# Nanobody loop replacements against a PqqD family chaperone

A lone tryptophan sat among leucines, tyrosines and acidic side chains at this site, where a helical surface met a stretch of β-strand. The target was a PqqD family peptide modification chaperone from Bacteroidales, and the binder was a nanobody (VHH) of 119 residues.

Target sequence: MRLNSNLILRQVGGEYMIVNPFSETMDMAQVYSLNETAAWLWKQLENKEFTVDEAGALLCNEYEVNKDTARNDANELCRQWLETGLAIE

Starting nanobody: QVQLQESGGGLVQAGGSLRLSCAASGFTVSTATVGWYRQAPGKEREFVAAISSGGGKYYADSVKGRFTISRDNAKNTVYLQMNSLKPEDTAVYYCAASRGFLDPNGRYWGQGTQVTVSS

Structure prediction before any mutation:
């Protein structure tokens, strides 16, 4: 899978948001908030093909989280990204 | 109705320790990502630590090795153990919860607890 290349991660204050900069006529209230960990992972995965295993390995290597927990967190996050169109197959 | 109540803040000397508690009602903490954020006067709110539903613990670089997040499912409470406190840790600390890592409706926030670290 890969991240939707039409979308940009923005930080506004302490919040991270995914926005579509090419849809100025669209309702900006449709943006999604990411927590700090999801935002960090988004930055690592921009412009590349990736798997759940690779996303989990990135979490495990950066954070204090064991391999199985990181894989489960990555799976939930990637599933949500696919369901919302933030990522595509 | 979702509520988050922080407690355990106060005044402490540099090098000291505090333990913050975030008691949750209206949802089960083990089904959410629960995190701590802080805001110093005149600064933007910043991430401190989070614990995922699966128990993954995530820390900001500025607090790694000094702060420990934990969860007590029986008490429906998340804790932040803060050791080796520094004056730059002075802030209002907020607990926040969301379902998973993505929240189109925003996060639920507590009211905050003041932590003051004197030099």
């Amino acid at each position: 899978m890969r991240l939707n290349s039409n979308l940009i991660l923005r930080q506004v204050g302490g919040e991270y948001m995914i926005v579509n900069p090419f849809s100025e006529t669209m309702d900006m209230a449709q943006v999604y908030s990411l927590n700090e960990t999801a935002a960090w992972l988004w930055k690592q995965l921009e412009n590349k093909e990736f798997t759940v295993d690779e996303a989990g390995a990135l979490l495990c290597n950066e954070y204090e989280v064991n391999k199985d927990t990181a894989r489960n967190d990555a799976n939930e996050l990637c599933r949500q990204w696919l369901e919302t169109g933030l990522a595509i197959e | 109705q979702v509520q988050l109540q922080e407690s355990g803040g106060g005044l402490v000397q540099a090098g000291g320790s505090l333990r913050l508690s975030c008691a949750a009602s209206g949802f089960t903490v083990s089904t959410a990502t629960v995190g701590w954020y802080r805001q110093a006067p005149g600064k933007e709110r910043e991430f401190v630590a989070a614990i995922s539903s699966g128990g993954g613990k995530y820390y900001a670089d500025s607090v790694k090795g000094r702060f420990t997040i934990s969860r007590d499912n029986a008490k429906n409470t998340v804790y932040l153990q803060m050791n080796s406190l520094k004056p730059e840790d002075t802030a209002v600390y907020y607990c926040a919860a969301s379902r998973g890592f993505l929240d189109p409706n925003g996060r639920y926030w507590g009211q905050g607890t003041q932590v003051t670290v004197s030099s």

All structures were predicted, and the effect of each sequence change was inferred from the modelled interface rather than measured. Residues are numbered sequentially along each chain, without an antibody numbering scheme. Each mutant was made from the current lead and compared with it, beginning with the starting nanobody.

## CDR2 and the other binding loops

Gly54His/Phe101Lys, in CDR2 and CDR3 respectively, was computed to be unfavorable. It added an imidazole ring where there had been no side chain and exchanged an aromatic ring for a flexible, positively charged chain. Neither this mutant nor the starting nanobody could be placed reliably on the target, so no contact could explain the result.

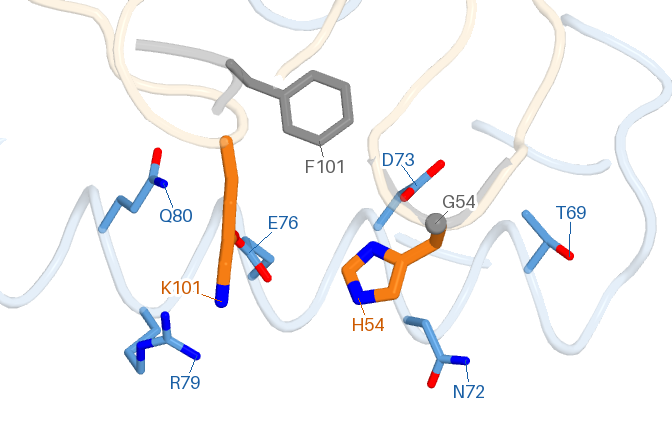
Phe101Lys and Gly54His near target Asp73, Glu76 and Gln80, with the old binder laid onto the new pose, old side chains in gray, new ones in orange and target residues in blue. Here and below, any dashes link polar atoms that lie close in one sampled model; a bond that most other predictions lack is treated as absent in the text.

The CDR2 pair Gly54Leu/Tyr58Pro also came out as unfavorable. Both replacements restricted the backbone, and proline removed an aromatic ring and its hydroxyl as well. The binding geometry remained uncertain, leaving the cause open.

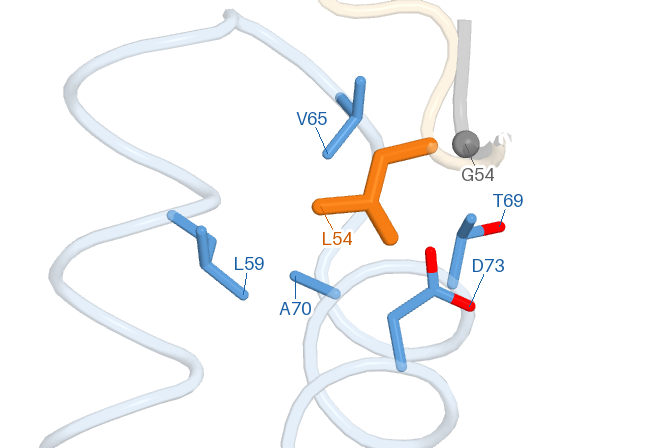
Gly54Leu with target Leu59, Val65, Thr69 and Asp73, the old binder laid onto the new pose.

Lys57Thr was computed to be about neutral and was not kept. Exchanging this long, positive CDR2 side chain for a short, uncharged one left the nanobody without a dependable pose, as before.

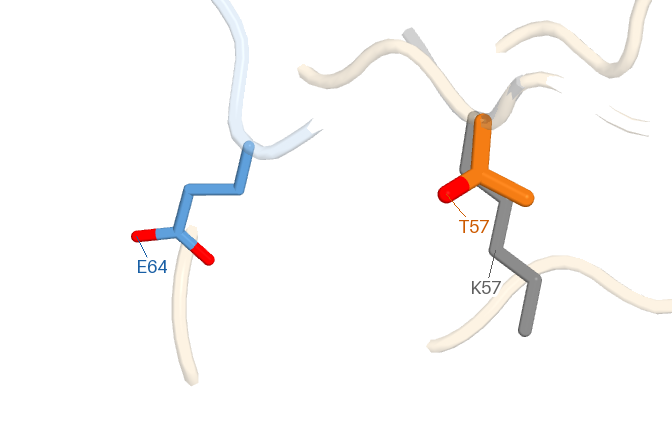
Lys57Thr shown with target Glu64.

For Gly54Glu/Leu102Thr, the prediction was unfavorable. CDR2 gained a negative charge, while CDR3 traded a hydrophobic side chain for a smaller, polar one. An extra carboxylate might have suited this acidic site poorly, but with no settled pose that was only a guess.

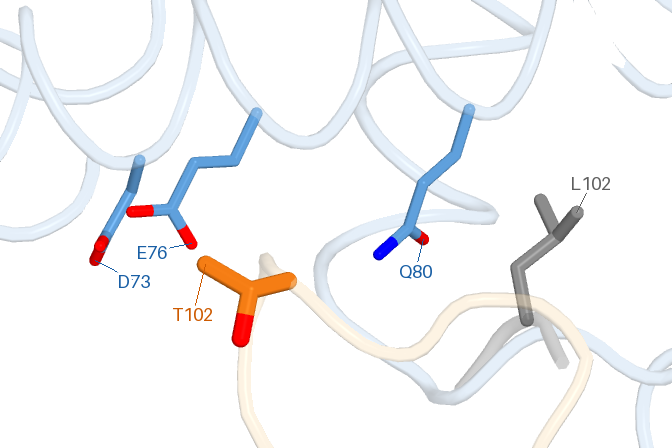
Leu102Thr with target Asp73, Glu76 and Gln80, the old binder superimposed on the new pose.

Thr33Ser/Lys57Glu was likewise computed to be unfavorable. It removed a methyl group in CDR1 and reversed a charge in CDR2. Repulsion from the target's acids was again conceivable, although there were no trustworthy contacts to support the idea.

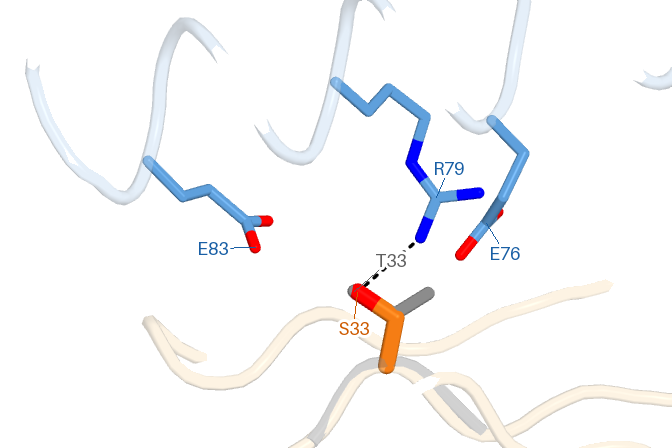
Thr33Ser with target Glu76, Arg79 and Glu83, the old binder laid onto the new pose.

Thr33Asn/Gly56Ile gave an unfavorable prediction too, so the starting nanobody remained the current lead. The mutant put an amide in CDR1 and a bulky, β-branched residue in place of a CDR2 glycine. Its placement was too uncertain to show which mattered.

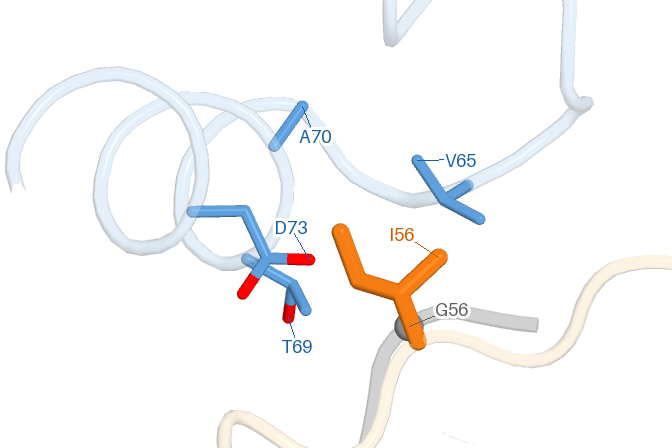
Gly56Ile with target Val65, Thr69, Ala70 and Asp73.

## CDR3 between helix and strand

Phe101Trp/Leu102Val was computed to be favorable and became the current lead. With these neighboring CDR3 replacements, the nanobody took up a well-defined pose. Trp101 lay against target Asn35 and the helical residues Thr37, Asp73, Glu76, Leu77 and Gln80, and its backbone formed a hydrogen bond to Gln80. Val102 nestled against target Tyr32, Leu34, Gln80 and Trp81, the site's tryptophan.

An indole offers more surface than a phenyl ring, which plausibly helped it span the leucine and the surrounding polar side chains. The replacements arrived together, however, and the earlier contacts were unknown, so neither could take the credit alone.

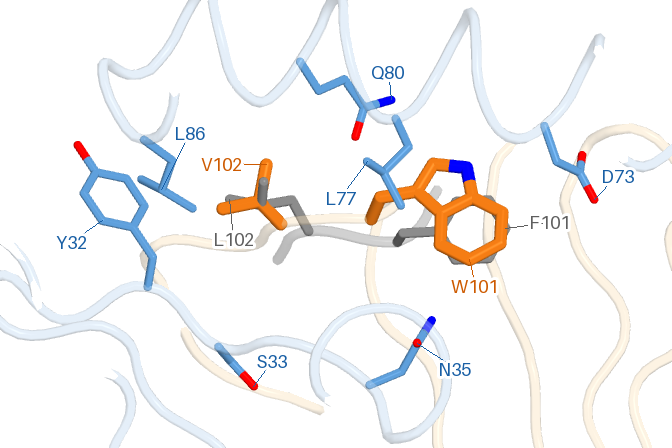
Phe101Trp and Leu102Val among target Tyr32, Asn35, Asp73, Leu77, Gln80 and Leu86.

Asp103Gln, at the next CDR3 position, was computed to be strongly favorable and was carried forward. Both the old aspartate and the new glutamine made a main-chain hydrogen bond with the backbone of target Ser33, so the visible differences lay elsewhere. Binder Asn105 gained backbone pairing with target Val31, the backbone of Gly106 bonded to target Ser33, and Arg107 settled against target Asn35. Meanwhile, Val102 lost its packing with target Gln80 and Trp81.

This single replacement clearly accounted for the gain. One reasonable inference was that removing a negative charge near an acidic target let the loop lie better along the strand, even though the glutamine made no new contact of its own.

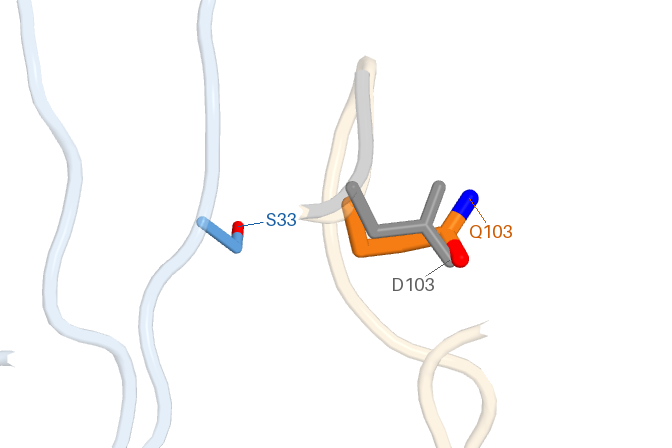
Asp103Gln shown with target Ser33.

Gly100Ala was strongly unfavorable in the prediction. The CDR3 glycine had only grazed target Gln80, yet adding a methyl group left the nanobody without a reliable pose. So faint a contact did not explain the loss. Glycine may have allowed a backbone shape that helped position the adjacent Trp101.

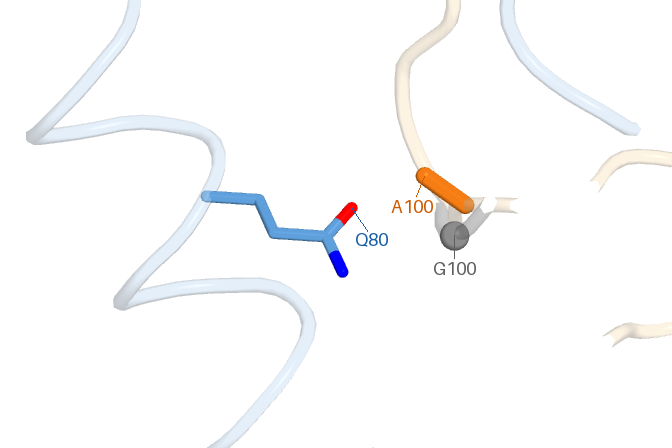
Gly100Ala shown with target Gln80.

Trp101His was also computed to be strongly unfavorable. Histidine kept the backbone hydrogen bond to target Gln80, still touched Glu76 and Leu77, and made a hydrogen bond to Asn35. It no longer packed against Asn35, Thr37, Asp73 or Gln80. Because nothing else was replaced, this was good evidence that the broad indole surface was worth more here than an added polar contact.

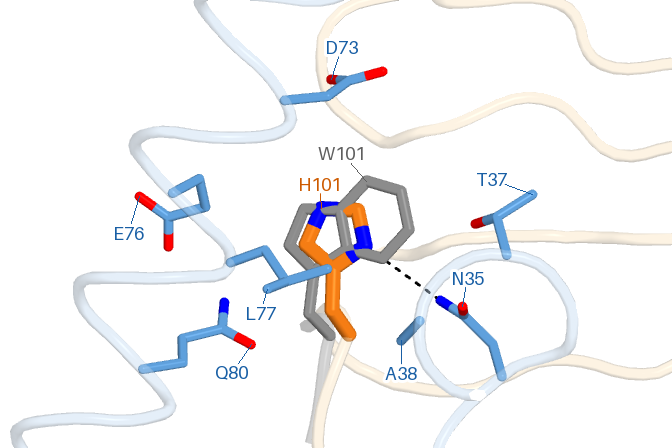
Trp101His among target Asn35, Thr37, Asp73, Glu76, Leu77 and Gln80.

## The Glu15 side of the site and the surrounding loops

Thr33Asn/Gly106Thr was computed to be favorable, and both replacements entered the current lead. In CDR1, Asn33 only brushed target Asn35, as the threonine had. In CDR3, position 106 gave up its backbone hydrogen bond to target Ser33 and instead rested against Glu15. Target Ser33 gained new hydrogen bonds from the backbones of binder Gln103 and Asn105. Val102 also regained target Gln80, while Trp101 lost its packing with Asn35.

The changes clustered in CDR3, suggesting that threonine added surface and adjusted the loop's fit to the strand. Gly106Thr was never tested alone, though, and the earlier appearance of Thr33Asn had involved a different partner and background.

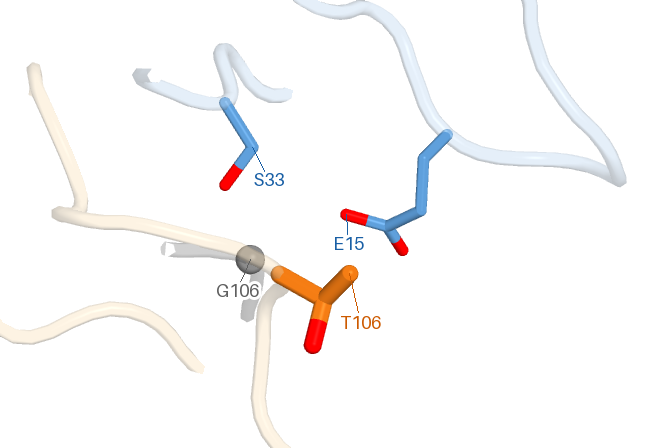
Gly106Thr with target Glu15 and Ser33.

With Gly56Ser/Arg107Glu, the computed effect was strongly unfavorable. Gly56 in CDR2 had made only glancing contact with target Thr69 and Asp73. Arg107 in CDR3 had formed a salt bridge and a backbone hydrogen bond with target Glu15 while leaning on Asn35. The mutant had no dependable pose. Putting a carboxylate opposite Glu15 was a likely cause, although a cost from losing the glycine could not be excluded.

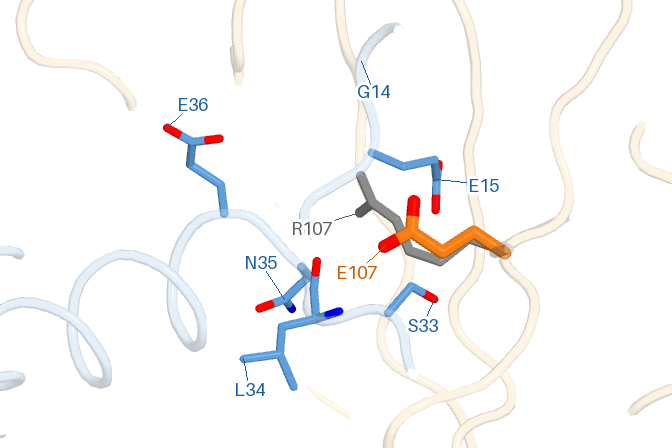
Arg107Glu with target Glu15, Asn35 and Glu36, the mutant laid onto the earlier design's pose.

Trp101Asn/Arg107Phe was computed to be highly unfavorable as well. Asn101 hydrogen-bonded to target Asn35 and kept the backbone bond to Gln80, but its packing shrank to Leu77. Phe107 retained the backbone bond to target Glu15 and lay across Glu15, Ser33, Leu34 and Asn35, with no charge for a salt bridge.

Val102 picked up target Leu34, while Gln103 and Asn105 lost part of their bonding to Ser33. The result echoed Trp101His, in that a smaller polar residue seemed a poor substitute for indole, but either replacement could have contributed.

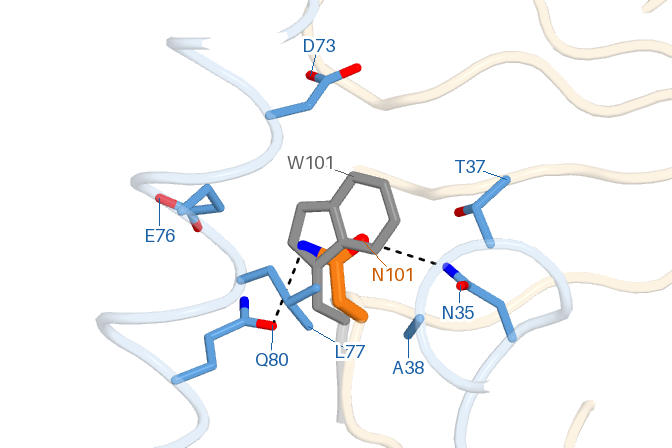
Trp101Asn among target Asn35, Thr37, Asp73, Leu77 and Gln80.

The prediction for Val102Ile/Arg107Pro was strongly unfavorable. In the current lead, Val102 contacted target Tyr32, Gln80, Thr84 and Leu86, and the larger isoleucine kept all of these except Gln80. Pro107 scarcely reached target Glu15 and Ser33, and neighboring Thr106 also lost its packing with Glu15. Proline has neither a positive charge nor a backbone NH, so it looked the more disruptive replacement. The pair said little about isoleucine alone.

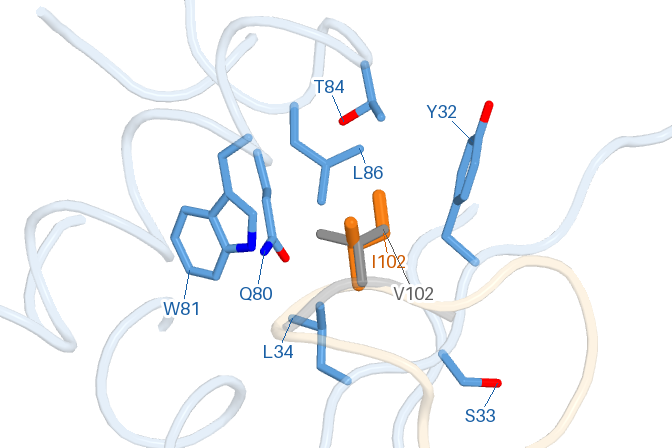
Val102Ile among target Tyr32, Gln80, Trp81, Thr84 and Leu86.

Gly100Gln/Arg107His was computed to be unfavorable. Gln100 skimmed target Gln80, much as glycine had. His107 made side-chain and backbone hydrogen bonds to target Glu15 and packed against Glu15, Ser33 and Leu34, but the salt bridge was gone. Gln103 and Asn105 again lost some bonding to Ser33.

Elsewhere, Val102 exchanged target Leu86 for Leu34, Trp101 regained Asn35, and binder framework Lys64 bonded to the backbone of target Glu62. These gains apparently fell short of the losses. The pose survived with glutamine at position 100, so a simple lack of room was unlikely to explain the earlier alanine result.

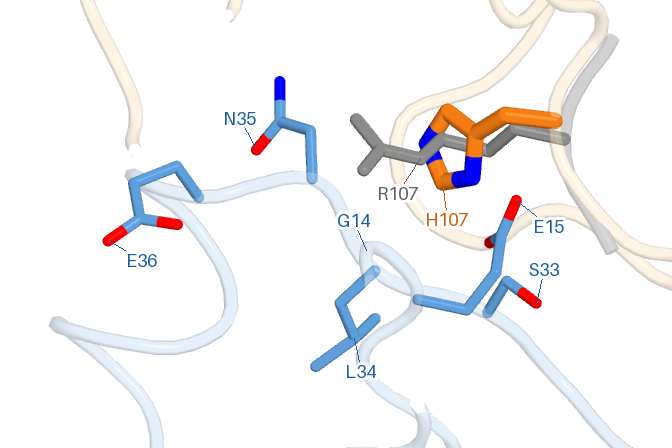
Arg107His with target Glu15, Ser33, Leu34 and Asn35.

Gln103His/Arg107Lys also came out as unfavorable. His103 preserved the backbone bonds to target Ser33. Lys107 kept both the salt bridge and the backbone bond with target Glu15 and added a hydrogen bond to the backbone of Gly14, but it lacked arginine's packing against Asn35.

Trp101 touched target Asn35 again, and binder Lys64 bonded to the backbone of target Glu62. On the other hand, Asn105 lost its backbone pairing with target Ser33, and binder Asp61 came close to the like-charged Glu62. Poorer strand pairing or that repulsion might have been responsible. Keeping the salt bridge was evidently not enough in this combination.

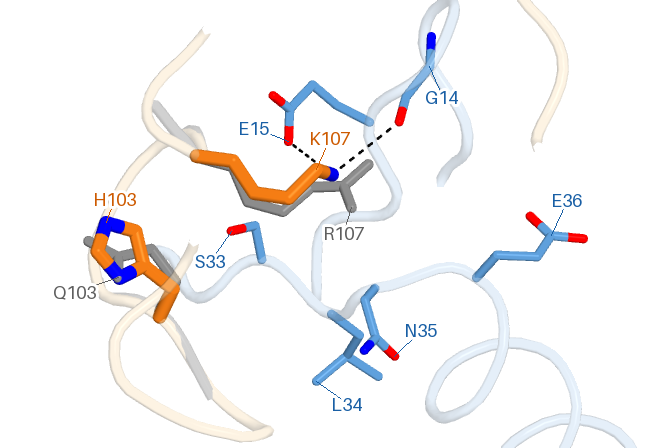
Arg107Lys and Gln103His with target Gly14, Glu15, Ser33 and Asn35.

## CDR2 against the helical face

Tyr58Ile/Arg107Asn was computed to be strongly unfavorable. Tyr58 in CDR2 had rested against target Thr37, Leu59, Tyr63 and Val65 while hydrogen-bonding to Asp73. Isoleucine lacked both the reach and the hydroxyl of tyrosine, and asparagine could not supply arginine's charge opposite target Glu15. No reliable pose remained, perhaps because separate parts of the interface had been weakened at once.

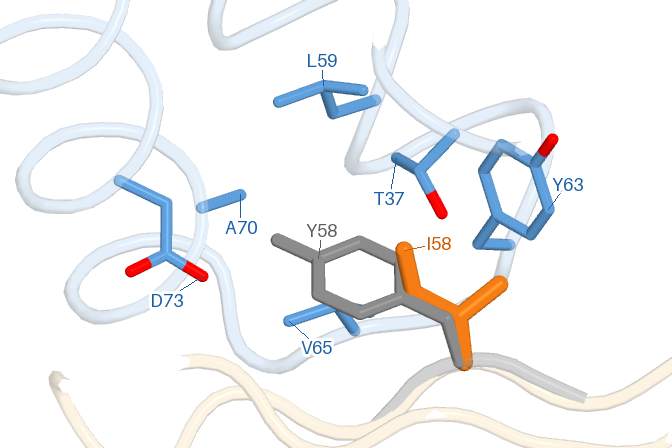
Tyr58Ile with target Thr37, Leu59, Tyr63, Val65 and Asp73, the mutant laid onto the earlier design's pose.

Gly54Asn/Tyr58Leu was unfavorable by computation, leaving the current lead unchanged. Gly54 had hardly contacted target Thr69 and Asp73, whereas Asn54 packed against Asp73 and hydrogen-bonded to it and to Glu76. Leu58 kept target Thr37 and Tyr63 but lost Leu59, Val65 and the hydrogen bond to Asp73.

Binder Lys57 also gained backbone pairing with target Glu64, binder Tyr59 packed against that same glutamate, and Trp101 recovered target Asn35. The added contacts may not have repaid the loss of tyrosine's fit, or replacing the glycine may have carried its own cost.

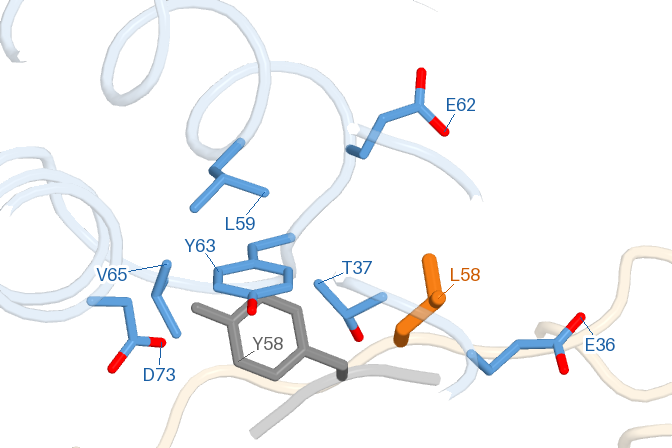
Tyr58Leu among target Thr37, Leu59, Tyr63, Val65 and Asp73.

## The whole interface

The best design overall was Thr33Asn/Phe101Trp/Leu102Val/Asp103Gln/Gly106Thr. It was computed to be far more favorable than the starting nanobody and had a confidently predicted interface.

Final sequence: QVQLQESGGGLVQAGGSLRLSCAASGFTVSTANVGWYRQAPGKEREFVAAISSGGGKYYADSVKGRFTISRDNAKNTVYLQMNSLKPEDTAVYYCAASRGWVQPNTRYWGQGTQVTVSS

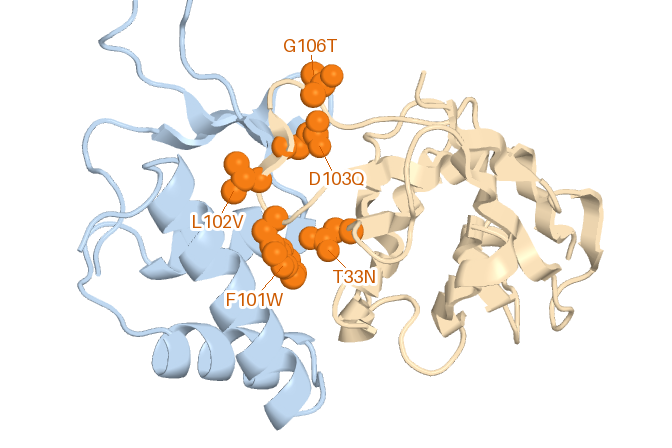
The whole final complex, with the target in pale blue, the binder in pale orange and the side chains that differ from the start as orange spheres.

The predictions favored a CDR3 that covered the helical surface and then followed the target's strand. Position 101 did best with a large aromatic side chain, tryptophan, spread over target Thr37 and the helix from Asp73 to Gln80. Next to it, a compact hydrophobic valine fitted against target Tyr32, Gln80, Thr84 and Leu86. Neutral glutamine was much preferred to aspartate at 103. The backbone of Gln103 paired with target Ser33 and that of Asn105 with Val31 and Ser33, while Pro104 rested on Tyr32.

Around target Glu15, the favored arrangement combined a salt bridge from Arg107, packing from Thr106, and both packing and a hydrogen bond from framework Trp109. Every mutant that replaced Arg107 fared worse, although each carried another replacement too. On the helical face, the preferred design kept Tyr58, whose ring covered a hydrophobic patch and which joined Ser52 in hydrogen-bonding to target Asp73. The framework added Phe47 against target Glu36 and a salt bridge from binder Lys64 to target Glu64.

The clearest things to avoid, each isolated by a single replacement, were alanine at 100, histidine at 101 and aspartate at 103. Paired replacements argued more tentatively against an acid or proline at 107, an aliphatic residue at 58, and giving up the glycines at 54 and 56. Overall, the predictions favored preserving broad aromatic packing, strand pairing and the charge match at Glu15 over trading them for extra hydrogen bonds nearby.